Q: The target is a nucleotidyltransferase from Chloroflexota, possibly a single domain of it, and the binder is a nanobody. What is the site like?

A: It is mostly helical, with some strand and loop, and mixes glycines with hydrophobic and charged side chains. No structure or outcome here is measured in a lab; all are computed, with each effect judged from a modelled interface.

Q: The target sequence is: MSQMNYSELLKHRDDLKRIAAKYKIREIYVIGSVARDQTSSSSDIDFLIELAEGASALGVGGFSYEAEKLLGISVDVIPSFALPGISDGQFKANIEDDAIAL

The starting nanobody is: QVQLQESGGGLVQAGGSLRLSCAASGYPVRDLPMGWYRQAPGKEREFVAAIFINGGTLYADSVKGRFTISRDNAKNTVYLQMNSLKPEDTAVYYCAAQSVDDPDIVYWGQGTQVTVSS

The predicted pose of the binder on its target:
């Protein structure tokens, strides 16, 4: 059984923030099942990030890669600039309701 | 060091399709965040699409639903399938790869021209 709840994720907060700074990511939010404390053994970790001015959109991929290596679990990362393009309104609303800043 | 070479640009009528290719050398494309940018005359270079190491993709709003980024790890090549092209898609398209060793470094191709006539 492989689960990452919020308490376990917090043990990695400093490392995640260090990776984020490397890619000019200003803010990391936990979203989805981890934010709702509803994880399962096959759950990905979902992050919402805010890029700082001057950051590359490709850096989302760099952050995703290093976060997966750090946590040993698949991650999905959504940059905040991509939120307007999300067509699933319920998913988008859940992000706004559930996001927890690291 | 990563070298990128784009191909597949050209002249196409509005509503048409093109497929751009970005052949990479010096590093496996599956291990780099890669993407496409474009620059129209007199405008800033803008993000178009990215494919991440885990296979996730990201698109600019202006192209979502019309463009598809993909990669072929065996050929070490990234593609941009462009459908339903519009005159505003006219630009030089650049392939880009982000260094995982130094995130301040982005490798760029030389660009390929796409012209969409109305």
């Amino acid at each position: 059984m492989s689960q990452m709840n919020y308490s376990e994720l917090l043990k990695h907060r400093d490392d995640l923030k260090r990776i984020a700074a490397k890619y000019k990511i200003r803010e990391i939010y936990v979203i989805g099942s981890v934010a709702r404390d509803q994880t399962s053994s096959s759950s990905d970790i979902d992050f919402l990030i805010e890029l700082a001015e001057g950051a590359s959109a490709l850096g989302v991929g760099g952050f995703s890669y290093e976060a997966e290596k750090l946590l040993g679990i698949s991650v999905d990362v959504i940059p905040s600039f991509a939120l307007p393009g999300i067509s699933d309104g319920q998913f988008k609303a859940n992000i706004e309701d559930d996001a927890i800043a690291l | 060091q990563v070298q990128l070479q784009e191909s597949g640009g050209g002249l196409v009528q509005a509503g048409g399709s093109l497929r751009l290719s970005c052949a990479a050398s010096g590093y496996p494309v599956r291990d780099l965040p890669m993407g496409w940018y474009r620059q129209a005359p007199g405008k800033e270079r803008e993000f178009v699409a990215a494919i991440f190491i885990n296979g996730g993709t990201l698109y600019a709003d202006s192209v979502k639903g019309r463009f598809t980024i993909s990669r072929d790890n065996a050929k070490n090549t990234v593609y941009l399938q462009m459908n339903s092209l519009k005159p505003e898609d006219t630009a030089v398209y650049y392939c880009a790869a982000q260094s995982v060793d130094d995130p301040d470094i982005v490798y760029w191709g030389q660009g390929t021209q796409v012209t969409v006539s109305s």

Numbering runs sequentially along each chain, not by an antibody scheme. How do they meet?

A: The binder's Pro33, Tyr37, Phe47, Phe52 and Gln98 gather around the target's Ala57 to Gly61. Binder Ile53 meets target Tyr65, and binder Pro103 meets target Lys22 and Tyr23. Both chains have a Leu58; the binder's rests on target Pro79 and Phe81.

Q: Every swap is in the binder, and each step is compared with the best design so far. What does Phe52→Pro in CDR2 do?

A: It is predicted to diminish binding sharply. Phe52 covers target Val60 and Gly61, and with proline the nanobody cannot be placed reliably. Glycine leaves an open surface that probably suits a flat ring, and proline may also distort the loop.

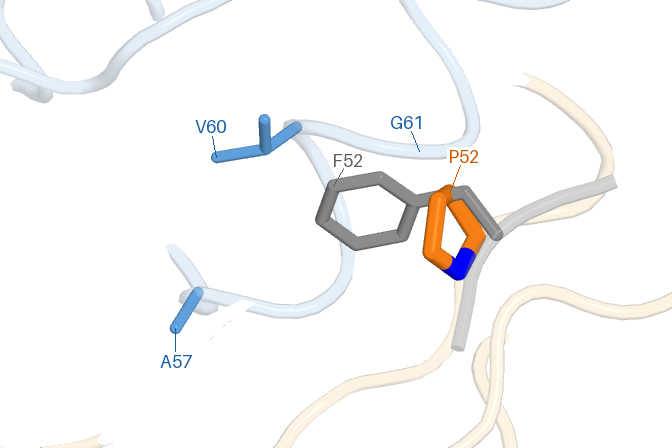
Phe52→Pro beside target Ala57, Val60 and Gly61, with the old side chain gray, the new one orange and target residues blue. Here and below, any dashes link polar atoms that lie close in one sampled model; a bond that most other predictions lack is treated as absent in the text.

Q: What about Ile105→Lys in CDR3?

A: Predicted binding is stronger, so Lys105 is kept. Neither side chain touches the target consistently. Elsewhere, binder Pro33 leaves target Leu58, binder Gln98 loses its hydrogen bond to the target's Gly59 backbone, and binder Asp104 loses its salt bridge to target Lys24. These contacts do not explain the gain.

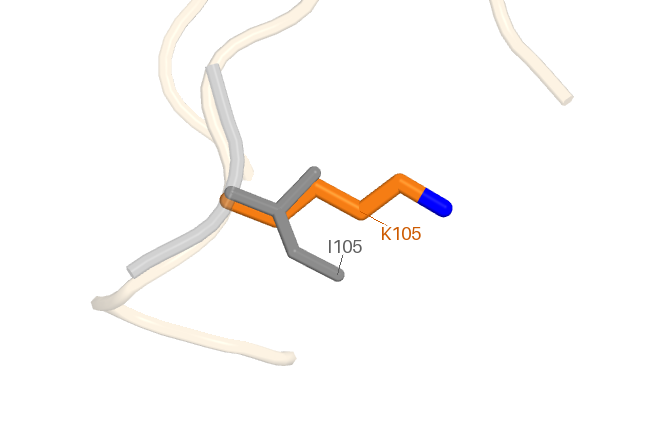
Ile105→Lys, with no target residue near enough to draw.

Q: And Ser99→Thr, also in CDR3?

A: The predicted effect is positive, and Thr99 carries forward. Neither residue makes a lasting contact. Binder Gln98 regains its bond to target Gly59, while binder Tyr37 leaves target Leu58 and binder Asn54 loses a hydrogen bond to target Glu68. Threonine's branching may steady the loop.

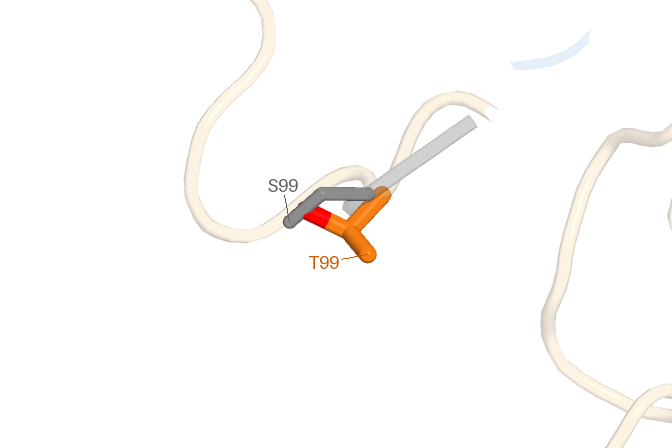
Ser99→Thr, with no target residue close enough to show.

Q: How does Gly35→Val + Ile53→Tyr fare, in CDR1 and CDR2?

A: Predicted binding is much weaker, with no dependable arrangement of the chains. Previously Gly35 grazes target Leu58 and Ile53 leans on target Tyr65. Both swaps add bulk, so either could cause crowding.

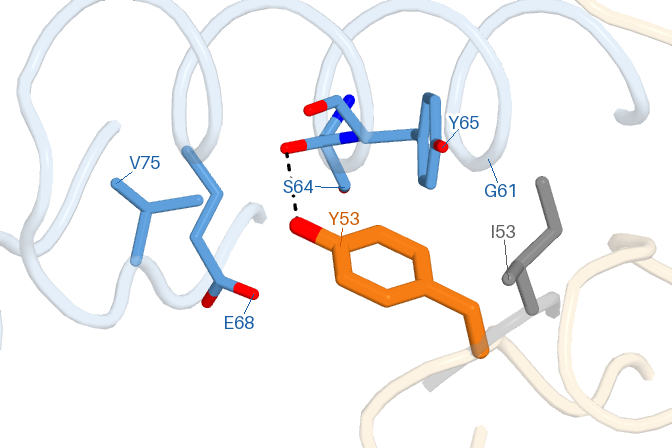
Ile53→Tyr near target Ser64, Tyr65 and Glu68.

Q: What happens with Leu58→Phe in the binder's CDR2?

A: The predicted effect is strongly negative. Leucine sits against target Pro79 and Phe81; phenylalanine keeps Pro79 but trades Phe81 for Ile78 and Ala82. The ring may be too large to settle where leucine does.

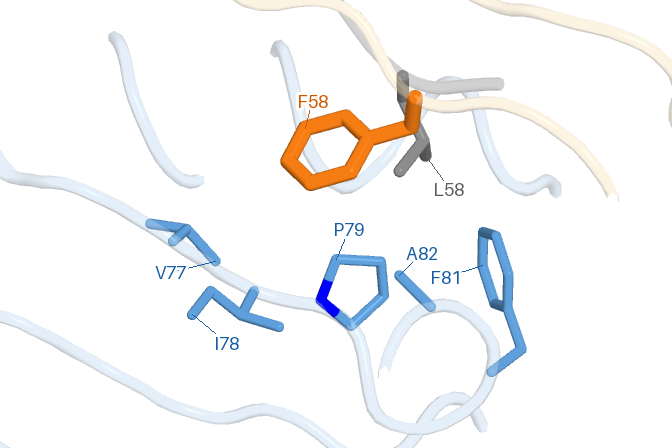
Binder Leu58→Phe among target Ile78, Pro79, Phe81 and Ala82.

Q: What of Phe52→Ser + Val100→Trp, in CDR2 and CDR3?

A: The pair is predicted to diminish binding greatly, leaving the docking uncertain. Serine removes the ring over target Val60 and Gly61, while tryptophan enlarges a side chain that rests on target Tyr65. This step alone cannot separate the two.

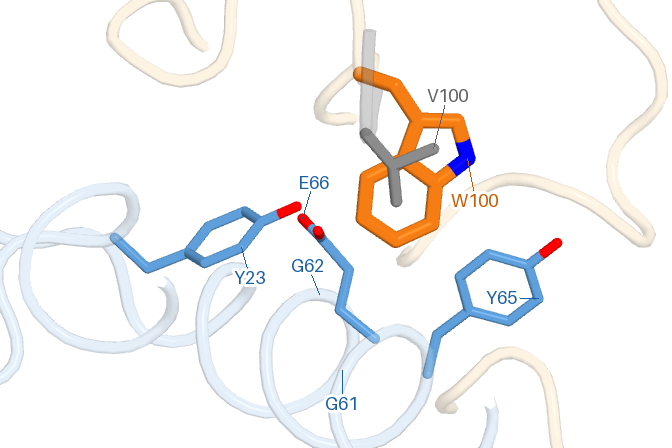
Val100→Trp near target Tyr23, Tyr65 and Glu66.

Q: And Gly35→Pro + Pro103→Ile, in CDR1 and CDR3?

A: Predicted binding is far weaker, and no trustworthy complex emerges. Proline constrains the backbone at 35, beside target Leu58, while isoleucine frees it at 103, where proline meets target Lys22 and Tyr23. Either could be responsible.

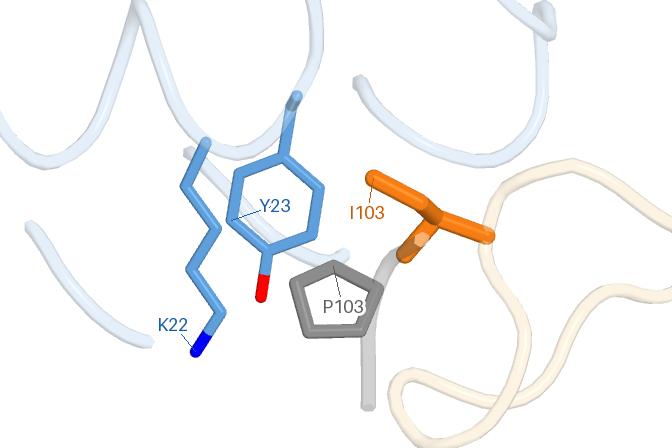
Pro103→Ile beside target Lys22 and Tyr23.

Q: How about the binder's Leu58→Ile in CDR2?

A: The predicted effect is negative, so leucine stays. Isoleucine touches the same target Pro79 and Phe81, and binder Asn54 even recovers its bond to target Glu68. The contacts offer no explanation for the loss.

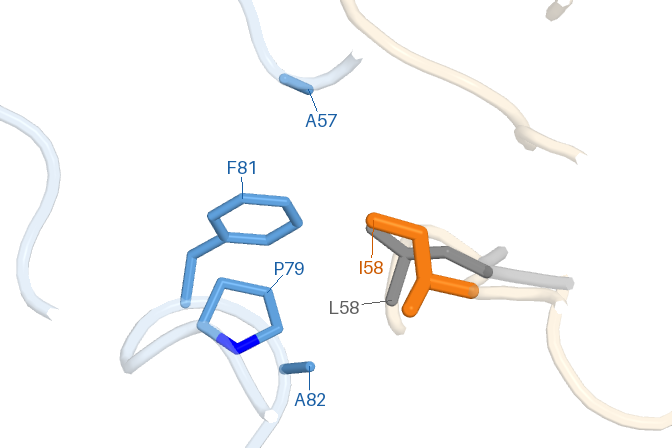
Binder Leu58→Ile next to target Pro79 and Phe81.

Q: What does Pro33→Asn + Phe52→Trp do, in CDR1 and CDR2?

A: It is predicted to boost binding, and both swaps join Thr99 and Lys105 in the best design so far. Asn33 touches target Gly61, as proline does. Trp52 still covers target Val60 and Gly61 and also reaches target Leu58. Binder Asn54 regains target Glu68, while binder Gln98 loses target Gly59. Neither swap can take the credit from this step alone.

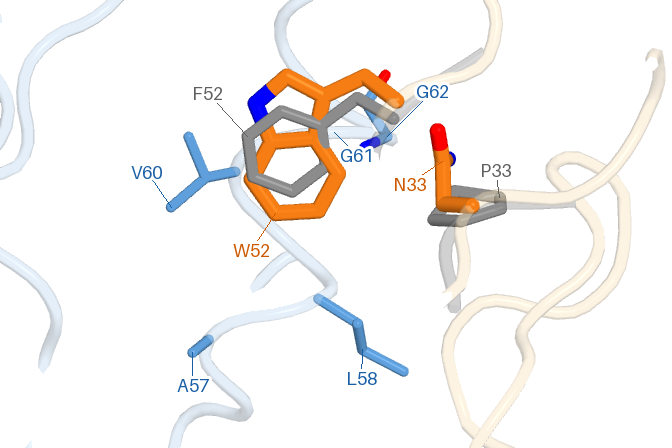
Pro33→Asn + Phe52→Trp around target Leu58, Val60 and Gly61.

Q: What about Gly35→Asp in CDR1?

A: Predicted binding is much weaker. Where glycine only brushes target Leu58, aspartate presses against it and hydrogen-bonds to its backbone, and binder Trp52 loses touch with that leucine. Burying a charge there is probably costly. With valine and proline also in poorly performing pairs, this spot may need to stay empty.

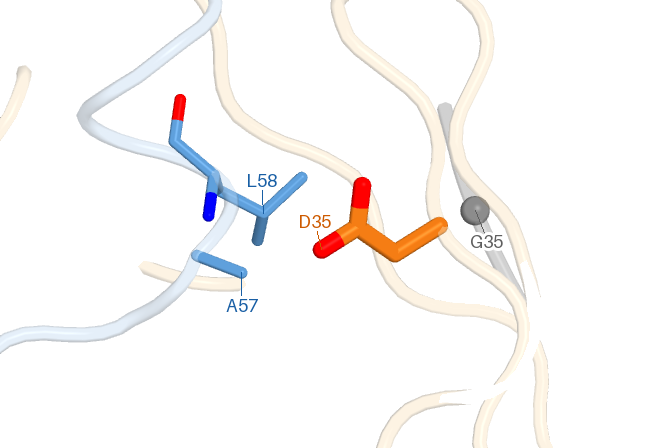
Gly35→Asp beside target Ala57 and Leu58.

Q: And Ile53→Pro in CDR2?

A: The predicted effect is negative and large. Isoleucine's contact with target Tyr65 disappears, and binder Trp52 leaves target Leu58, although binder Asn33 gains a hydrogen bond to that leucine's backbone. Proline likely removes useful hydrophobic contact and may reshape the loop.

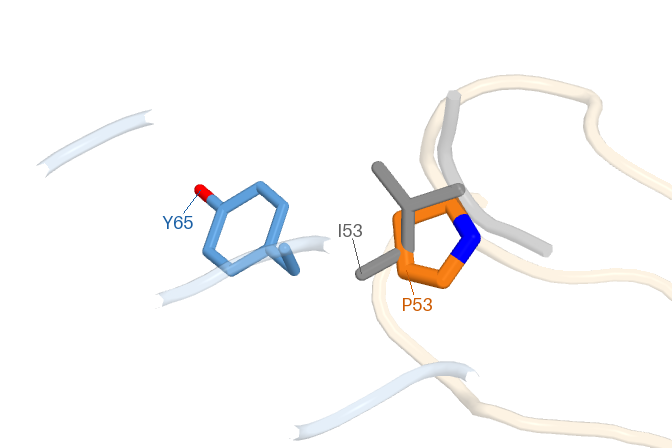
Ile53→Pro near target Tyr65.

Q: What does Val100→Trp in CDR3 do alone?

A: Predicted binding is essentially unchanged, so valine remains. Tryptophan keeps the contact with target Tyr65 and adds a hydrogen bond from its own backbone to target Tyr23. This tolerance suggests Ser52 is the problem in the earlier pair, though the surrounding design now differs.

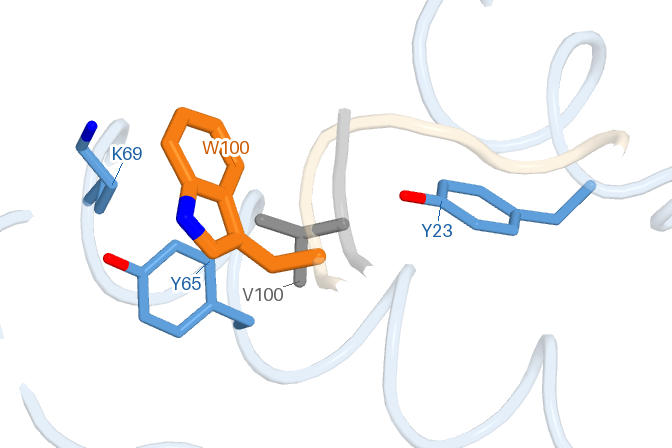
Val100→Trp among target Tyr23, Tyr65 and Lys69.

Q: And the binder's Leu58→Val in CDR2?

A: The predicted effect is neutral, and leucine is retained. Valine also lies against target Pro79 and Phe81, so a smaller aliphatic side chain seems sufficient. Why isoleucine fares worse is unclear: both branch near the backbone, though they are tried in different designs.

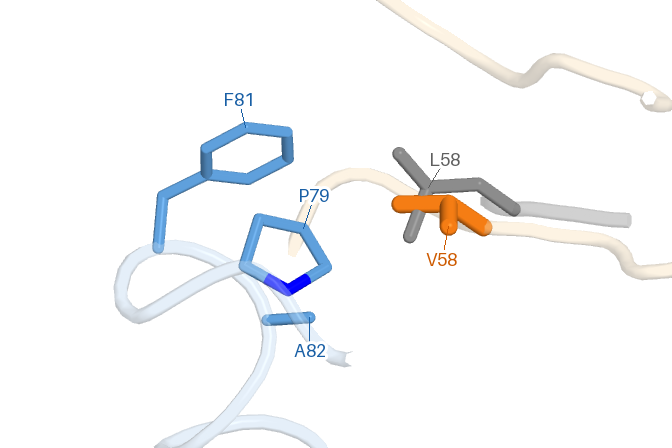
Binder Leu58→Val by target Pro79, Phe81 and Ala82.

Q: What comes of Trp52→Phe in CDR2?

A: It is predicted to boost binding, giving a new best design so far. Phenylalanine gives up target Leu58 but holds target Val60 and Gly61, and binder Gln98 bonds to target Gly59 again. The smaller ring may fit more comfortably. This also isolates Asn33: it is now the only difference from the design before Pro33→Asn + Phe52→Trp, so it earns the credit for that gain.

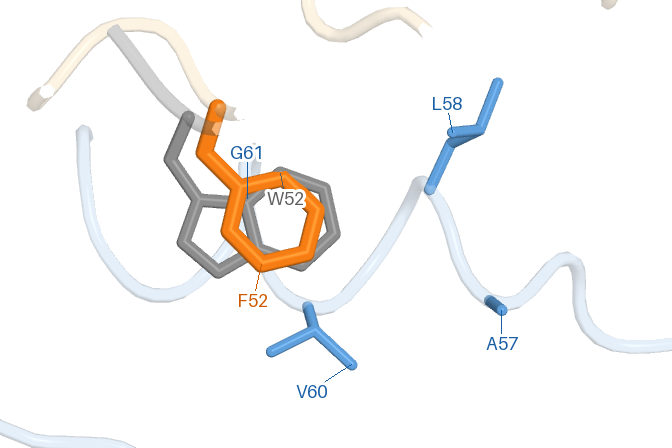
Trp52→Phe against target Leu58, Val60 and Gly61.

Q: How does Ala50→Gln in CDR2 fare?

A: Predicted binding is far weaker. Alanine hardly reaches target Leu58, whereas glutamine lies against it and hydrogen-bonds to its backbone. Binder Val106 also meets that leucine, but binder Asp61 and Gln98 lose their bonds to the backbones of target Gly85 and Gly59, respectively. The longer side chain probably nudges the chains out of alignment.

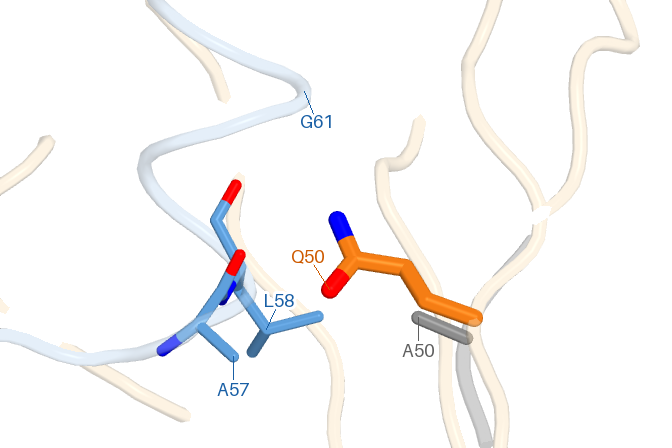
Ala50→Gln near target Ala57, Leu58 and Gly61.

Q: What about Val106→Tyr in CDR3?

A: This swap is predicted to diminish binding. Valine skims target Ser56 and Leu58; tyrosine makes fuller contact with both, but binder Gln98 loses its bond to target Gly59. Extra bulk near target Leu58 again seems to disturb the fit.

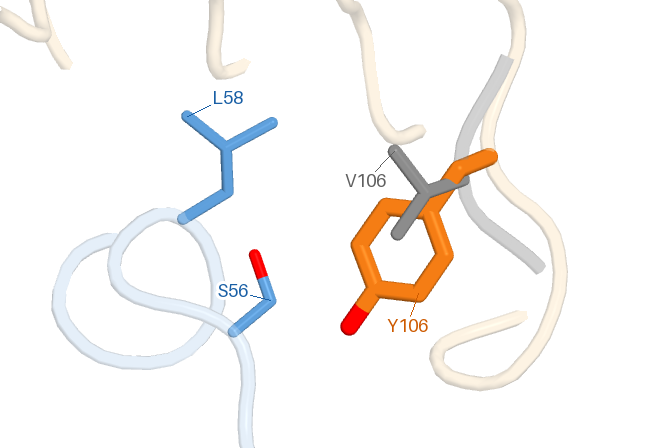
Val106→Tyr beside target Ser56 and Leu58.

Q: And Asn33→Arg in CDR1?

A: The predicted effect is strongly negative. Arginine extends the contact from target Gly61 to Gly62, and binder Phe52 picks up target Leu58. However, binder Lys64 and Gln98 lose their bonds to target Gly85 and Gly59, respectively. A long, charged side chain probably fits poorly against these glycines.

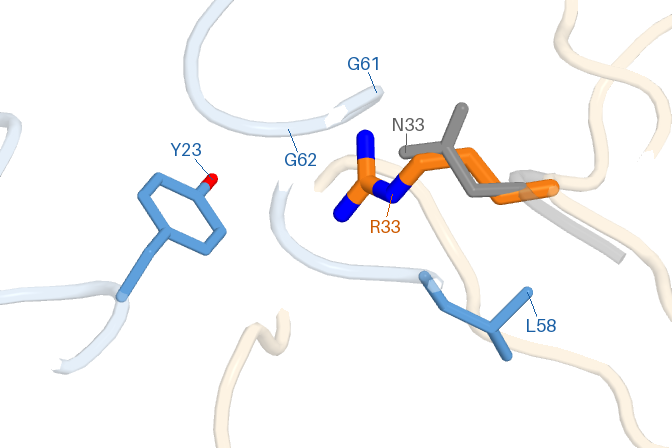
Asn33→Arg among target Tyr23, Leu58, Gly61 and Gly62.

Q: What does Asn33→Ser do at that position?

A: Predicted binding is weaker, so asparagine stays. Serine leaves target Gly61 and instead touches target Leu58, hydrogen-bonding to its backbone. Asparagine may offer a useful middle size, reaching Gly61 without arginine's bulk, though the contacts do not explain its advantage over proline.

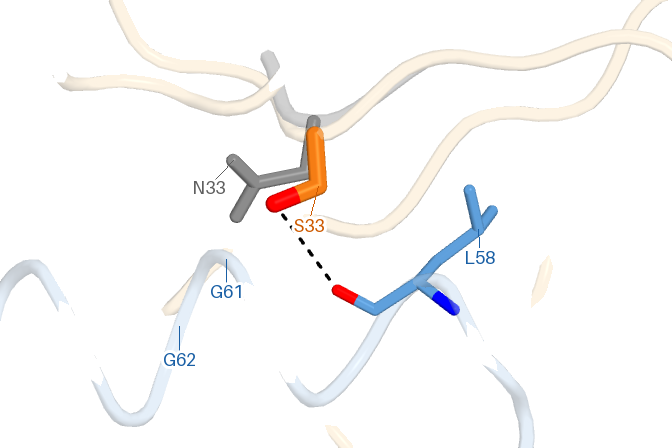
Asn33→Ser near target Leu58, Gly61 and Gly62.

Q: How about Pro103→Met in CDR3?

A: It is predicted to diminish binding markedly. Methionine keeps target Tyr23 but abandons target Lys22 for Gly62 and Tyr65. Binder Asn33 gains a hydrogen bond to the target's Gly61 backbone and binder Tyr37 meets target Leu58, while binder Gln98 loses target Gly59. Proline's rigidity may hold the loop in shape, which would also fit the poor result for the pair containing Ile103.

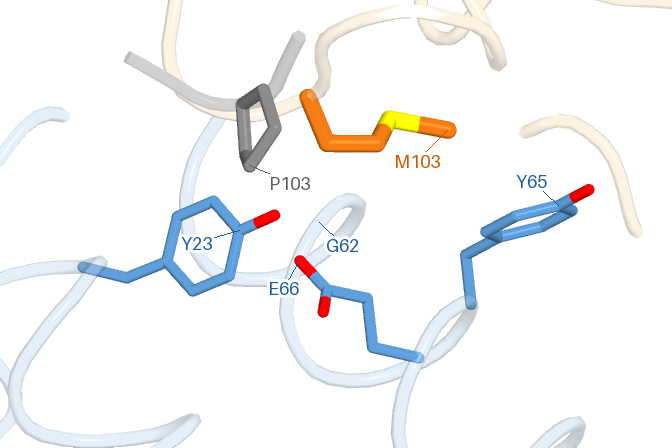
Pro103→Met near target Tyr23, Gly62, Tyr65 and Glu66, with the old binder overlaid on the new pose.

Q: Which design is best overall?

A: The one carrying Pro33→Asn + Ser99→Thr + Ile105→Lys. Its predicted binding is far stronger than the starting design's, and its interface is modelled with confidence.

Its sequence is: QVQLQESGGGLVQAGGSLRLSCAASGYPVRDLNMGWYRQAPGKEREFVAAIFINGGTLYADSVKGRFTISRDNAKNTVYLQMNSLKPEDTAVYYCAAQTVDDPDKVYWGQGTQVTVSS

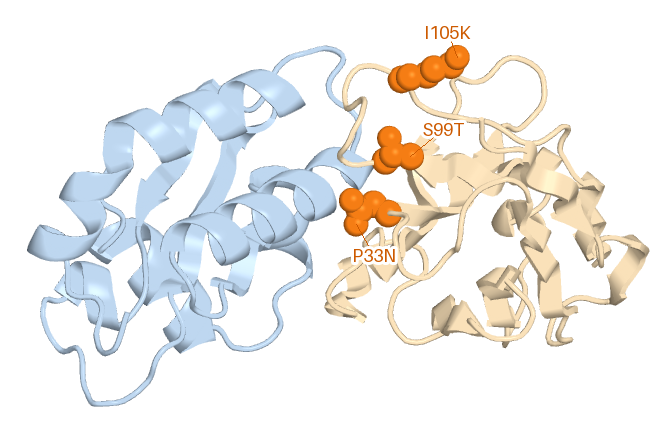
The final complex, with the target pale blue, the binder pale orange and side chains that differ from the start as orange spheres.

Q: What does this target want from a binder?

A: The predictions favor close-fitting cover of its glycine-rich helix: an aromatic ring at binder position 52, preferably phenylalanine, over target Val60 and Gly61, with Asn33 alongside. Target Tyr65 takes hydrophobic partners, binder Ile53 and either valine or tryptophan at 100. Target Pro79 and Phe81 suit leucine or valine at binder position 58, and target Lys22 and Tyr23 suit binder Pro103. Binder Thr99 and Lys105 are favored without steady contacts of their own.

The modelled interface also has binder Phe47 against target Ala57 and Phe81, with hydrogen bonds from binder Asn54 to target Glu68, binder Gln98 to target Gly59, and binder Asp61 and Lys64 to target Gly85. None of these binder residues is tested by a swap.

In the binder, the predictions argue against proline at 52 or 53, phenylalanine or isoleucine at 58, arginine or serine at 33, and methionine at 103. They also favor leaving room around target Leu58: larger side chains at binder positions 35, 50 and 106 add contacts there, yet predicted binding is weaker.